Fitting an antibody to ribosomal protein uL22

How can an antibody grip a surface where arginines and lysines crowd around a few nonpolar side chains? Charged groups lose water when buried and need partners in return, while nonpolar groups need a close fit. This is the problem posed by a largely helical site on large ribosomal subunit protein uL22, from the Cyanobacteriota/Melainabacteria group. All structures and outcomes here are computed predictions, untested by experiment.

Target: MIKVKAQAKWIKISPRKLGRVLELVRGKLAVEALRLLGFMPQKGARILEKVVKSALANAKNNYKLGEGDLLVTEAYVNKGITMRRWQPRARGRIDPVKKRTSHVTVWVSPRPTPAPSEKGPATGQAKRKGKGAGKKRPKEEG

Starting antibody Fv: VH: EVQLVESGGGLVQPGGSLRLSCAASGFTEDDAWMSWVRQAPGKGLEWVSVIYTDGDTYYADSVKGRFTISRHNSKNTLYLQMNSLRAEDTAVYYCARYWPLRMVWGQGTTVTVSS VL: DIVMTQSPSFLSASVGDRVTITCRASQGIDYKLAWYQQKPGKAPKLLIYAASFLKSGVPSRFSGSGSGTEFTLTISSLQPEDFATYYCQQYKNYDSPTFGQGTKLEIK

HC and LC mark the antibody's heavy and light chains, each numbered sequentially. Every mutant is built on the best design so far and compared with it.

HC Asp31, in CDR-H1, forms a salt bridge with target Arg20. Is Asp31 to Tyr a gain-of-affinity substitution? No, predicted affinity falls sharply. The mutant cannot be placed reliably on the target, but a bulky neutral ring is probably a poor replacement for a carboxylate facing arginine.

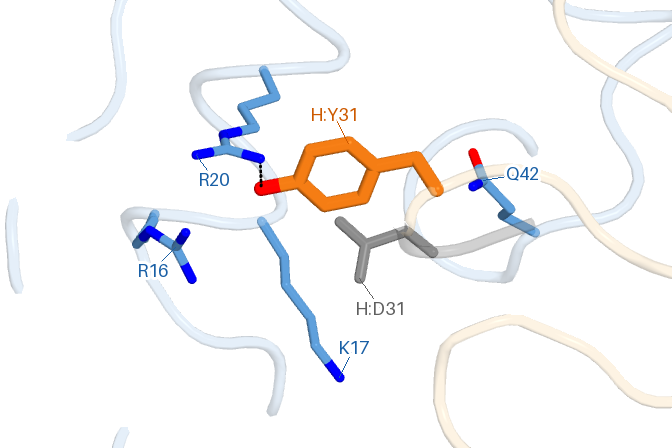
HC Asp31 to Tyr near target Lys17, Arg20 and Gln42, with the old side chain gray, the new one orange and target residues blue. Throughout, dashed lines are the polar contacts of just the one model drawn; the text goes by what most predictions agree on, which may be fewer bonds.

HC Asp54 pairs with target Lys43, LC Tyr31 rests against target Arg35, and LC Tyr91 covers target Gly38 and Phe39. Is binding diminished with HC Asp54 to Thr, LC Tyr31 to Ile and LC Tyr91 to Trp? Yes, greatly, by prediction. No dependable binding geometry emerges, and the lost charge cannot be separated from the two altered shapes.

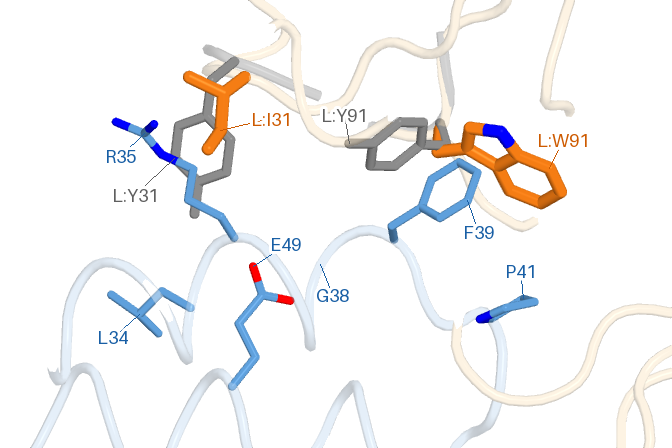
LC Tyr31 to Ile and Tyr91 to Trp, overlaid on the earlier pose near target Arg35, Gly38 and Phe39.

Besides the HC Asp31 bridge to target Arg20, HC Tyr52 lies on target Pro41 and LC Leu54 grazes target Gln125. Do HC Asp31 to Ser, HC Tyr52 to Arg and LC Leu54 to Gln make the antibody stickier? No, it is predicted to be far less sticky, and its placement is uncertain. Removing an acid and adding a base may suit this basic surface badly, though no single change can be blamed.

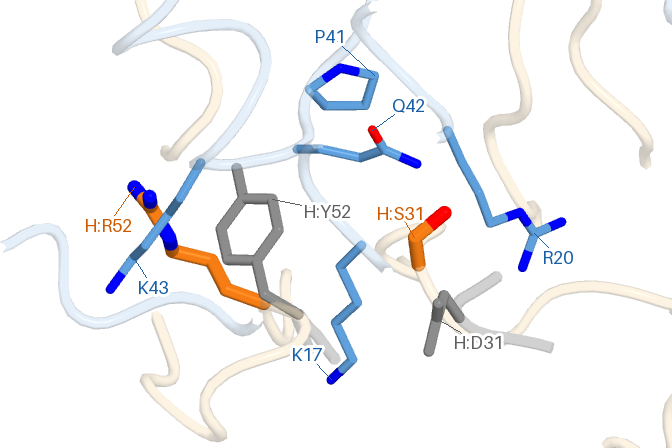
HC Asp31 to Ser and Tyr52 to Arg, overlaid on the earlier pose near target Arg20, Pro41 and Lys43.

HC Pro100, in CDR-H3, touches target Met40. Does the antibody bind better with Pro100 to Leu? Yes, far better in the model. Leucine reaches target Val21 and Leu24, and its backbone hydrogen-bonds to target Gln42. The antibody shifts, bringing HC Leu101 against target Leu24 and Met40 and pairing HC Asp30 with target Lys17. Leucine probably fills this nonpolar patch more fully, and it frees the backbone from proline's ring. The change is kept.

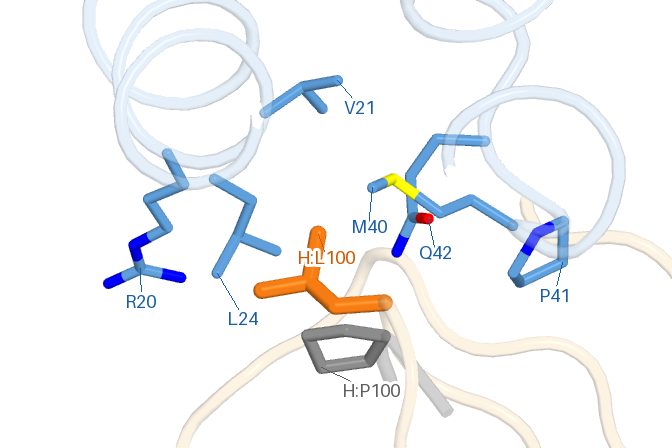
HC Pro100 to Leu beside target Val21, Leu24, Met40 and Gln42.

LC Tyr94, in CDR-L3, now hydrogen-bonds to the backbone of target Gly38 and leans on target Arg46. Does Tyr94 to Leu bring a gain in affinity? No, it reduces predicted affinity. Leucine only brushes Arg46, and a purely nonpolar side chain seems ill suited to these polar surroundings.

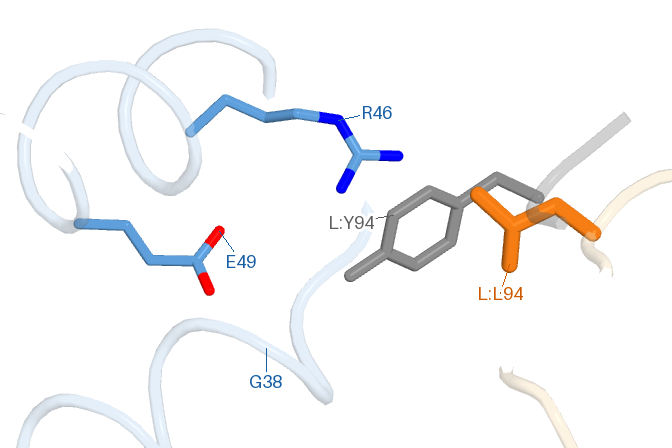
LC Tyr94 to Leu near target Gly38, Arg46 and Glu49.

LC Lys32, in CDR-L1, forms a salt bridge with target Glu49. Is binding diminished in the Lys32 to Ser mutant? Yes, a large loss is predicted. The model finds no trustworthy fit. Serine is short and uncharged, so it presumably leaves the glutamate without its partner.

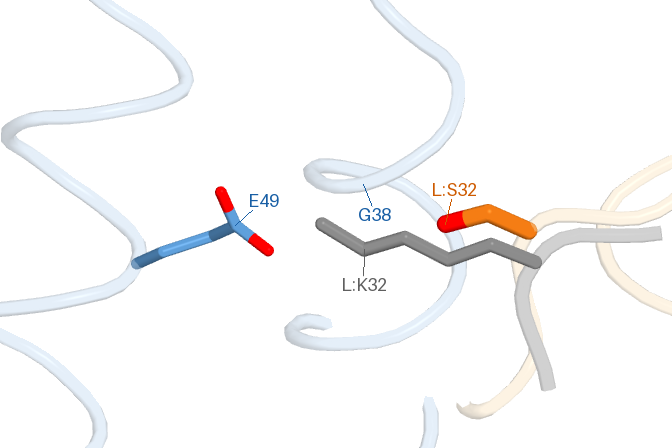
LC Lys32 to Ser, overlaid on the earlier pose near target Gly38 and Glu49.

HC Leu100 sits against target Val21 and Leu24, LC Phe53 spans target Glu32, Arg35 and Leu36, and LC Tyr94 meets target Gly38 and Arg46. Do HC Leu100 to Trp, LC Phe53 to Asp and LC Tyr94 to Glu make the antibody stickier? No, much less sticky, by prediction. The new acids do pair with Arg35 and Arg46, tryptophan adds contact with target Arg20 and Met40, and HC Glu29 also bridges to Arg20. But the antibody moves, separating HC Asp30 from target Lys17, HC Trp99 from Arg20 and HC Leu101 from target Phe39. Whichever change is responsible, the new salt bridges apparently cannot repay the disturbed fit.

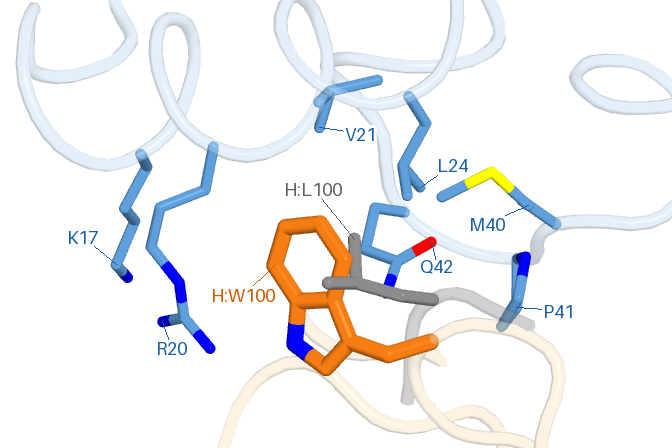
HC Leu100 to Trp among target Arg20, Val21, Leu24 and Met40.

LC Ala50, in CDR-L2, nestles against target Arg35 and hydrogen-bonds to it through the backbone. Does the antibody bind better with Ala50 to Val? No, the prediction is far worse. With no reliable complex to inspect, the likely explanation is that a branched side chain has too little room so close to the helix.

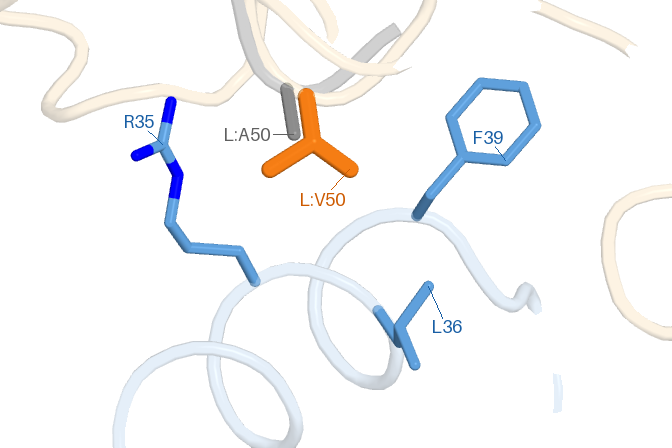
LC Ala50 to Val, overlaid on the earlier pose near target Arg35, Leu36 and Phe39.

LC Tyr94 still contacts target Gly38 and Arg46. Is Tyr94 to Gln a gain-of-affinity substitution? No, predicted affinity is about unchanged, and tyrosine stays. Glutamine makes only faint contact with Gly38, while HC Asp54 loses target Lys43 and HC Tyr98 loses target Pro41. The contacts do not explain the tie, though glutamine may tolerate a polar setting better than leucine.

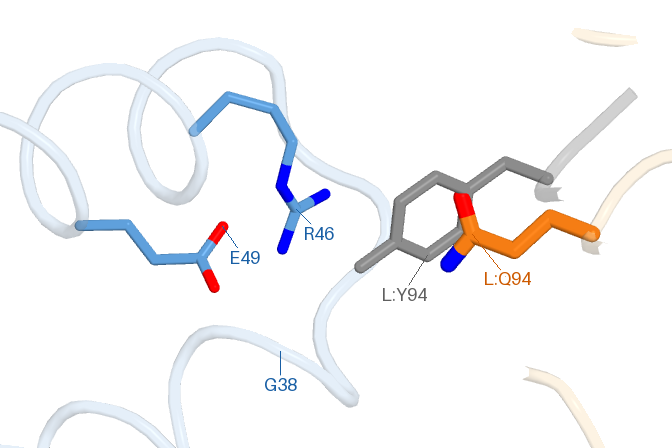
LC Tyr94 to Gln near target Gly38, Arg46 and Glu49.

LC Phe53, in CDR-L2, lies across target Glu32, Arg35 and Leu36. Is binding diminished in the Phe53 to Tyr mutant? Yes, modelled binding is weaker. Tyrosine keeps only Arg35, and the antibody shifts, breaking the HC Asp30 bridge to target Lys17 and the backbone hydrogen bonds from HC Asp31 and Leu100 to target Gln42. The added hydroxyl seems hard to accommodate, with effects that reach the other chain.

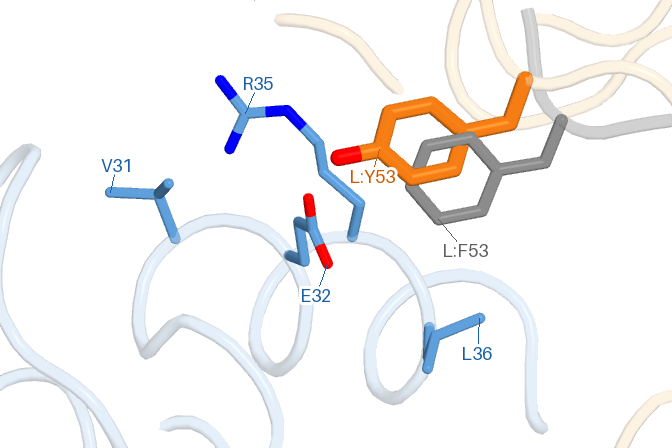
LC Phe53 to Tyr beside target Glu32, Arg35 and Leu36.

LC Tyr94 bonds to the backbone of target Gly38, with its ring against target Arg46. Does Tyr94 to Arg make the antibody stickier? Yes, it is predicted to be stickier. Arginine hydrogen-bonds to the backbone of both Gly38 and target Phe39. Its long reach and hydrogen-bond donors plausibly outweigh the nearby like charge of Arg46 and the loss of HC Tyr98's contact with target Pro41. Arg94 joins Leu100 in the best design so far.

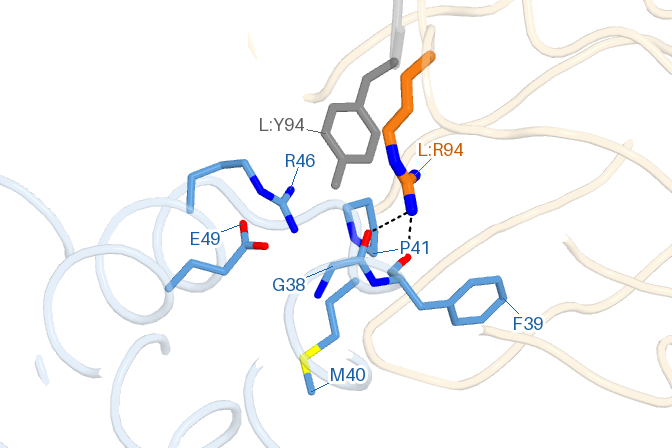
LC Tyr94 to Arg near target Gly38, Phe39, Arg46 and Glu49.

LC Phe53 remains against target Glu32, Arg35 and Leu36. Does the antibody bind better with Phe53 to Arg? No, it is expected to bind far worse, and no convincing arrangement is found. Arginine could be repelled by Arg35, but the losses with tyrosine and in the mutant carrying aspartate suggest a broader preference for a nonpolar ring.

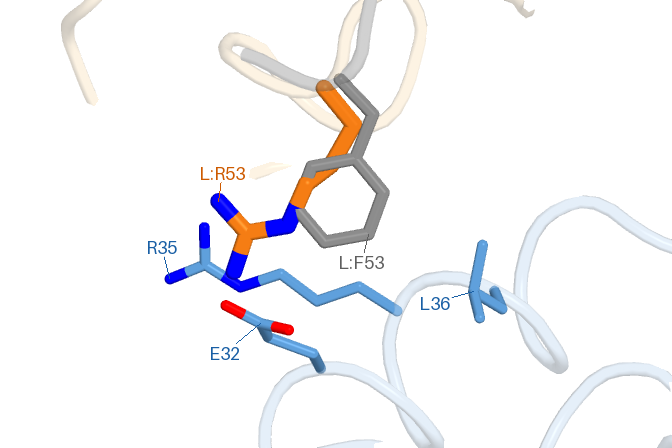
LC Phe53 to Arg, overlaid on the earlier pose near target Glu32, Arg35 and Leu36.

HC Asp31 now touches target Lys17 and Gln42, HC Asp54 pairs with target Lys43, and HC Trp99 lies against target Arg20. Do Asp31 to Tyr, Asp54 to His and Trp99 to Arg together raise affinity? No, predicted affinity drops steeply and the binding geometry is uncertain. The set makes the antibody more positive opposite basic residues, a plausible cost. Tyr31 also fared badly alone, so little can be concluded about the other two.

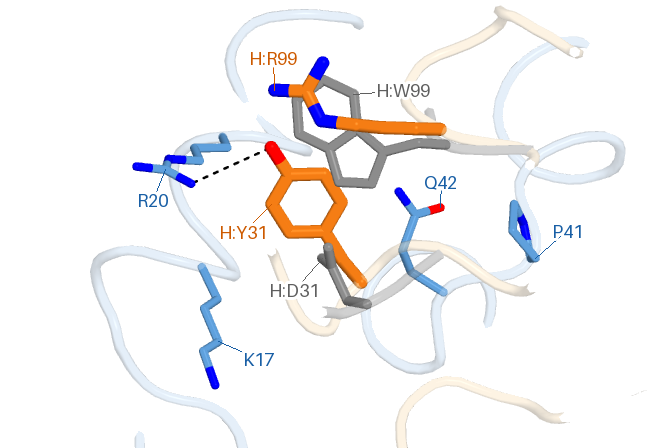
HC Asp31 to Tyr and Trp99 to Arg near target Lys17, Arg20 and Gln42.

HC Asp54, in CDR-H2, bridges to target Lys43. Is binding diminished in the Asp54 to Glu mutant? No, predicted binding is about the same. Glutamate keeps the salt bridge and also lies along the lysine, whose flexibility probably accommodates either length of acid. Aspartate is retained.

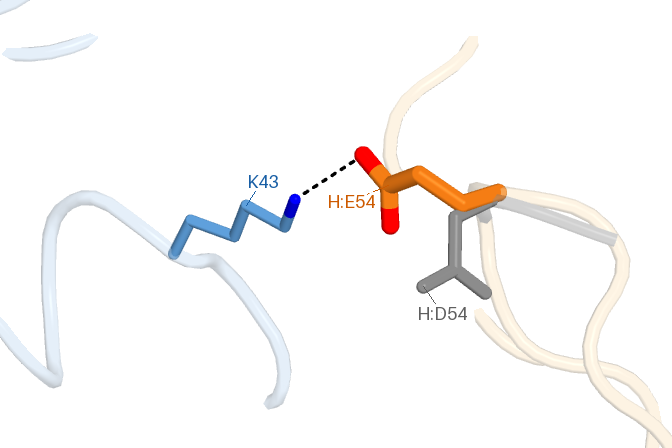
HC Asp54 to Glu beside target Lys43, with the earlier antibody overlaid on the new pose.

HC Glu29 and Thr53 have no lasting contact with the target, and HC Tyr98 only skims target Pro41. Do Glu29 to Asp, Thr53 to Asp and Tyr98 to Leu make the antibody stickier? Yes, stickier in the model. Asp29 pairs with target Arg20, Asp53 touches target Gln42 and hydrogen-bonds to the backbone of target Lys43, and Leu98 fits against target Phe39 and Pro41. The antibody shifts, and HC Leu100 gives up close contact with target Val21 and Gln42, though its backbone bond to Gln42 survives. Three underused positions now engage the target, which probably explains the gain, but their separate shares are unknown. All three changes are kept.

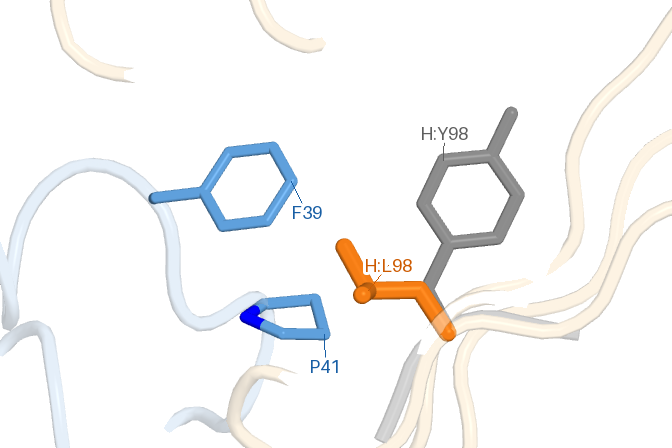
HC Tyr98 to Leu beside target Phe39 and Pro41, with the earlier antibody overlaid on the new pose.

The best design overall carries HC Glu29 to Asp, Thr53 to Asp, Tyr98 to Leu and Pro100 to Leu, plus LC Tyr94 to Arg. It is predicted to bind far better than the start, with a confidently modelled interface.

Final design: VH: EVQLVESGGGLVQPGGSLRLSCAASGFTDDDAWMSWVRQAPGKGLEWVSVIYDDGDTYYADSVKGRFTISRHNSKNTLYLQMNSLRAEDTAVYYCARLWLLRMVWGQGTTVTVSS VL: DIVMTQSPSFLSASVGDRVTITCRASQGIDYKLAWYQQKPGKAPKLLIYAASFLKSGVPSRFSGSGSGTEFTLTISSLQPEDFATYYCQQYKNRDSPTFGQGTKLEIK

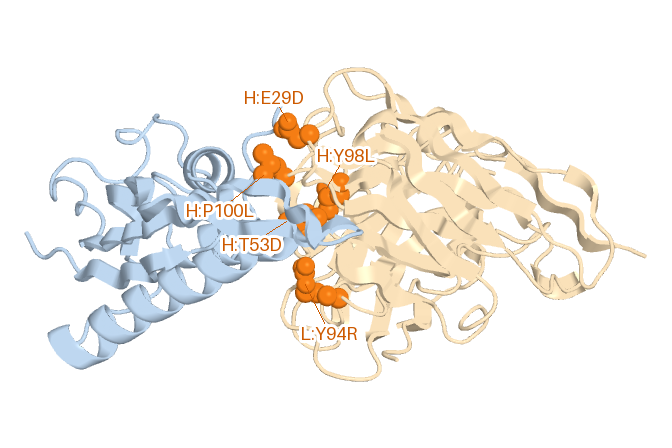
The final complex, with the target pale blue, the antibody pale orange and the changed side chains as orange spheres.

What, then, does this target want? The predictions favor a nonpolar core, with leucines at HC 98, 100 and 101 covering target Leu24, Phe39, Met40 and Pro41. HC Trp33 adds to the cover on Pro41, and LC Leu46, Tyr49 and Tyr91 surround Phe39. Around that core they favor aspartates at HC 29, 30 and 31 facing target Arg20 and Lys17, and at HC 53 beside target Gln42 and Lys43.

On the light chain, they favor small Ala50 and nonpolar Phe53 against target Arg35, lysine over serine at 32, and arginine at 94. The Lys32 salt bridge and Arg94's backbone bonds are not evident in the final model, so those explanations remain tentative. The predictions argue against tyrosine at HC 31, added bulk at LC 50, polar replacements at LC 53 and leucine at LC 94. They also caution against choosing by charge alone, since a salt bridge is a poor bargain if the surrounding fit is lost.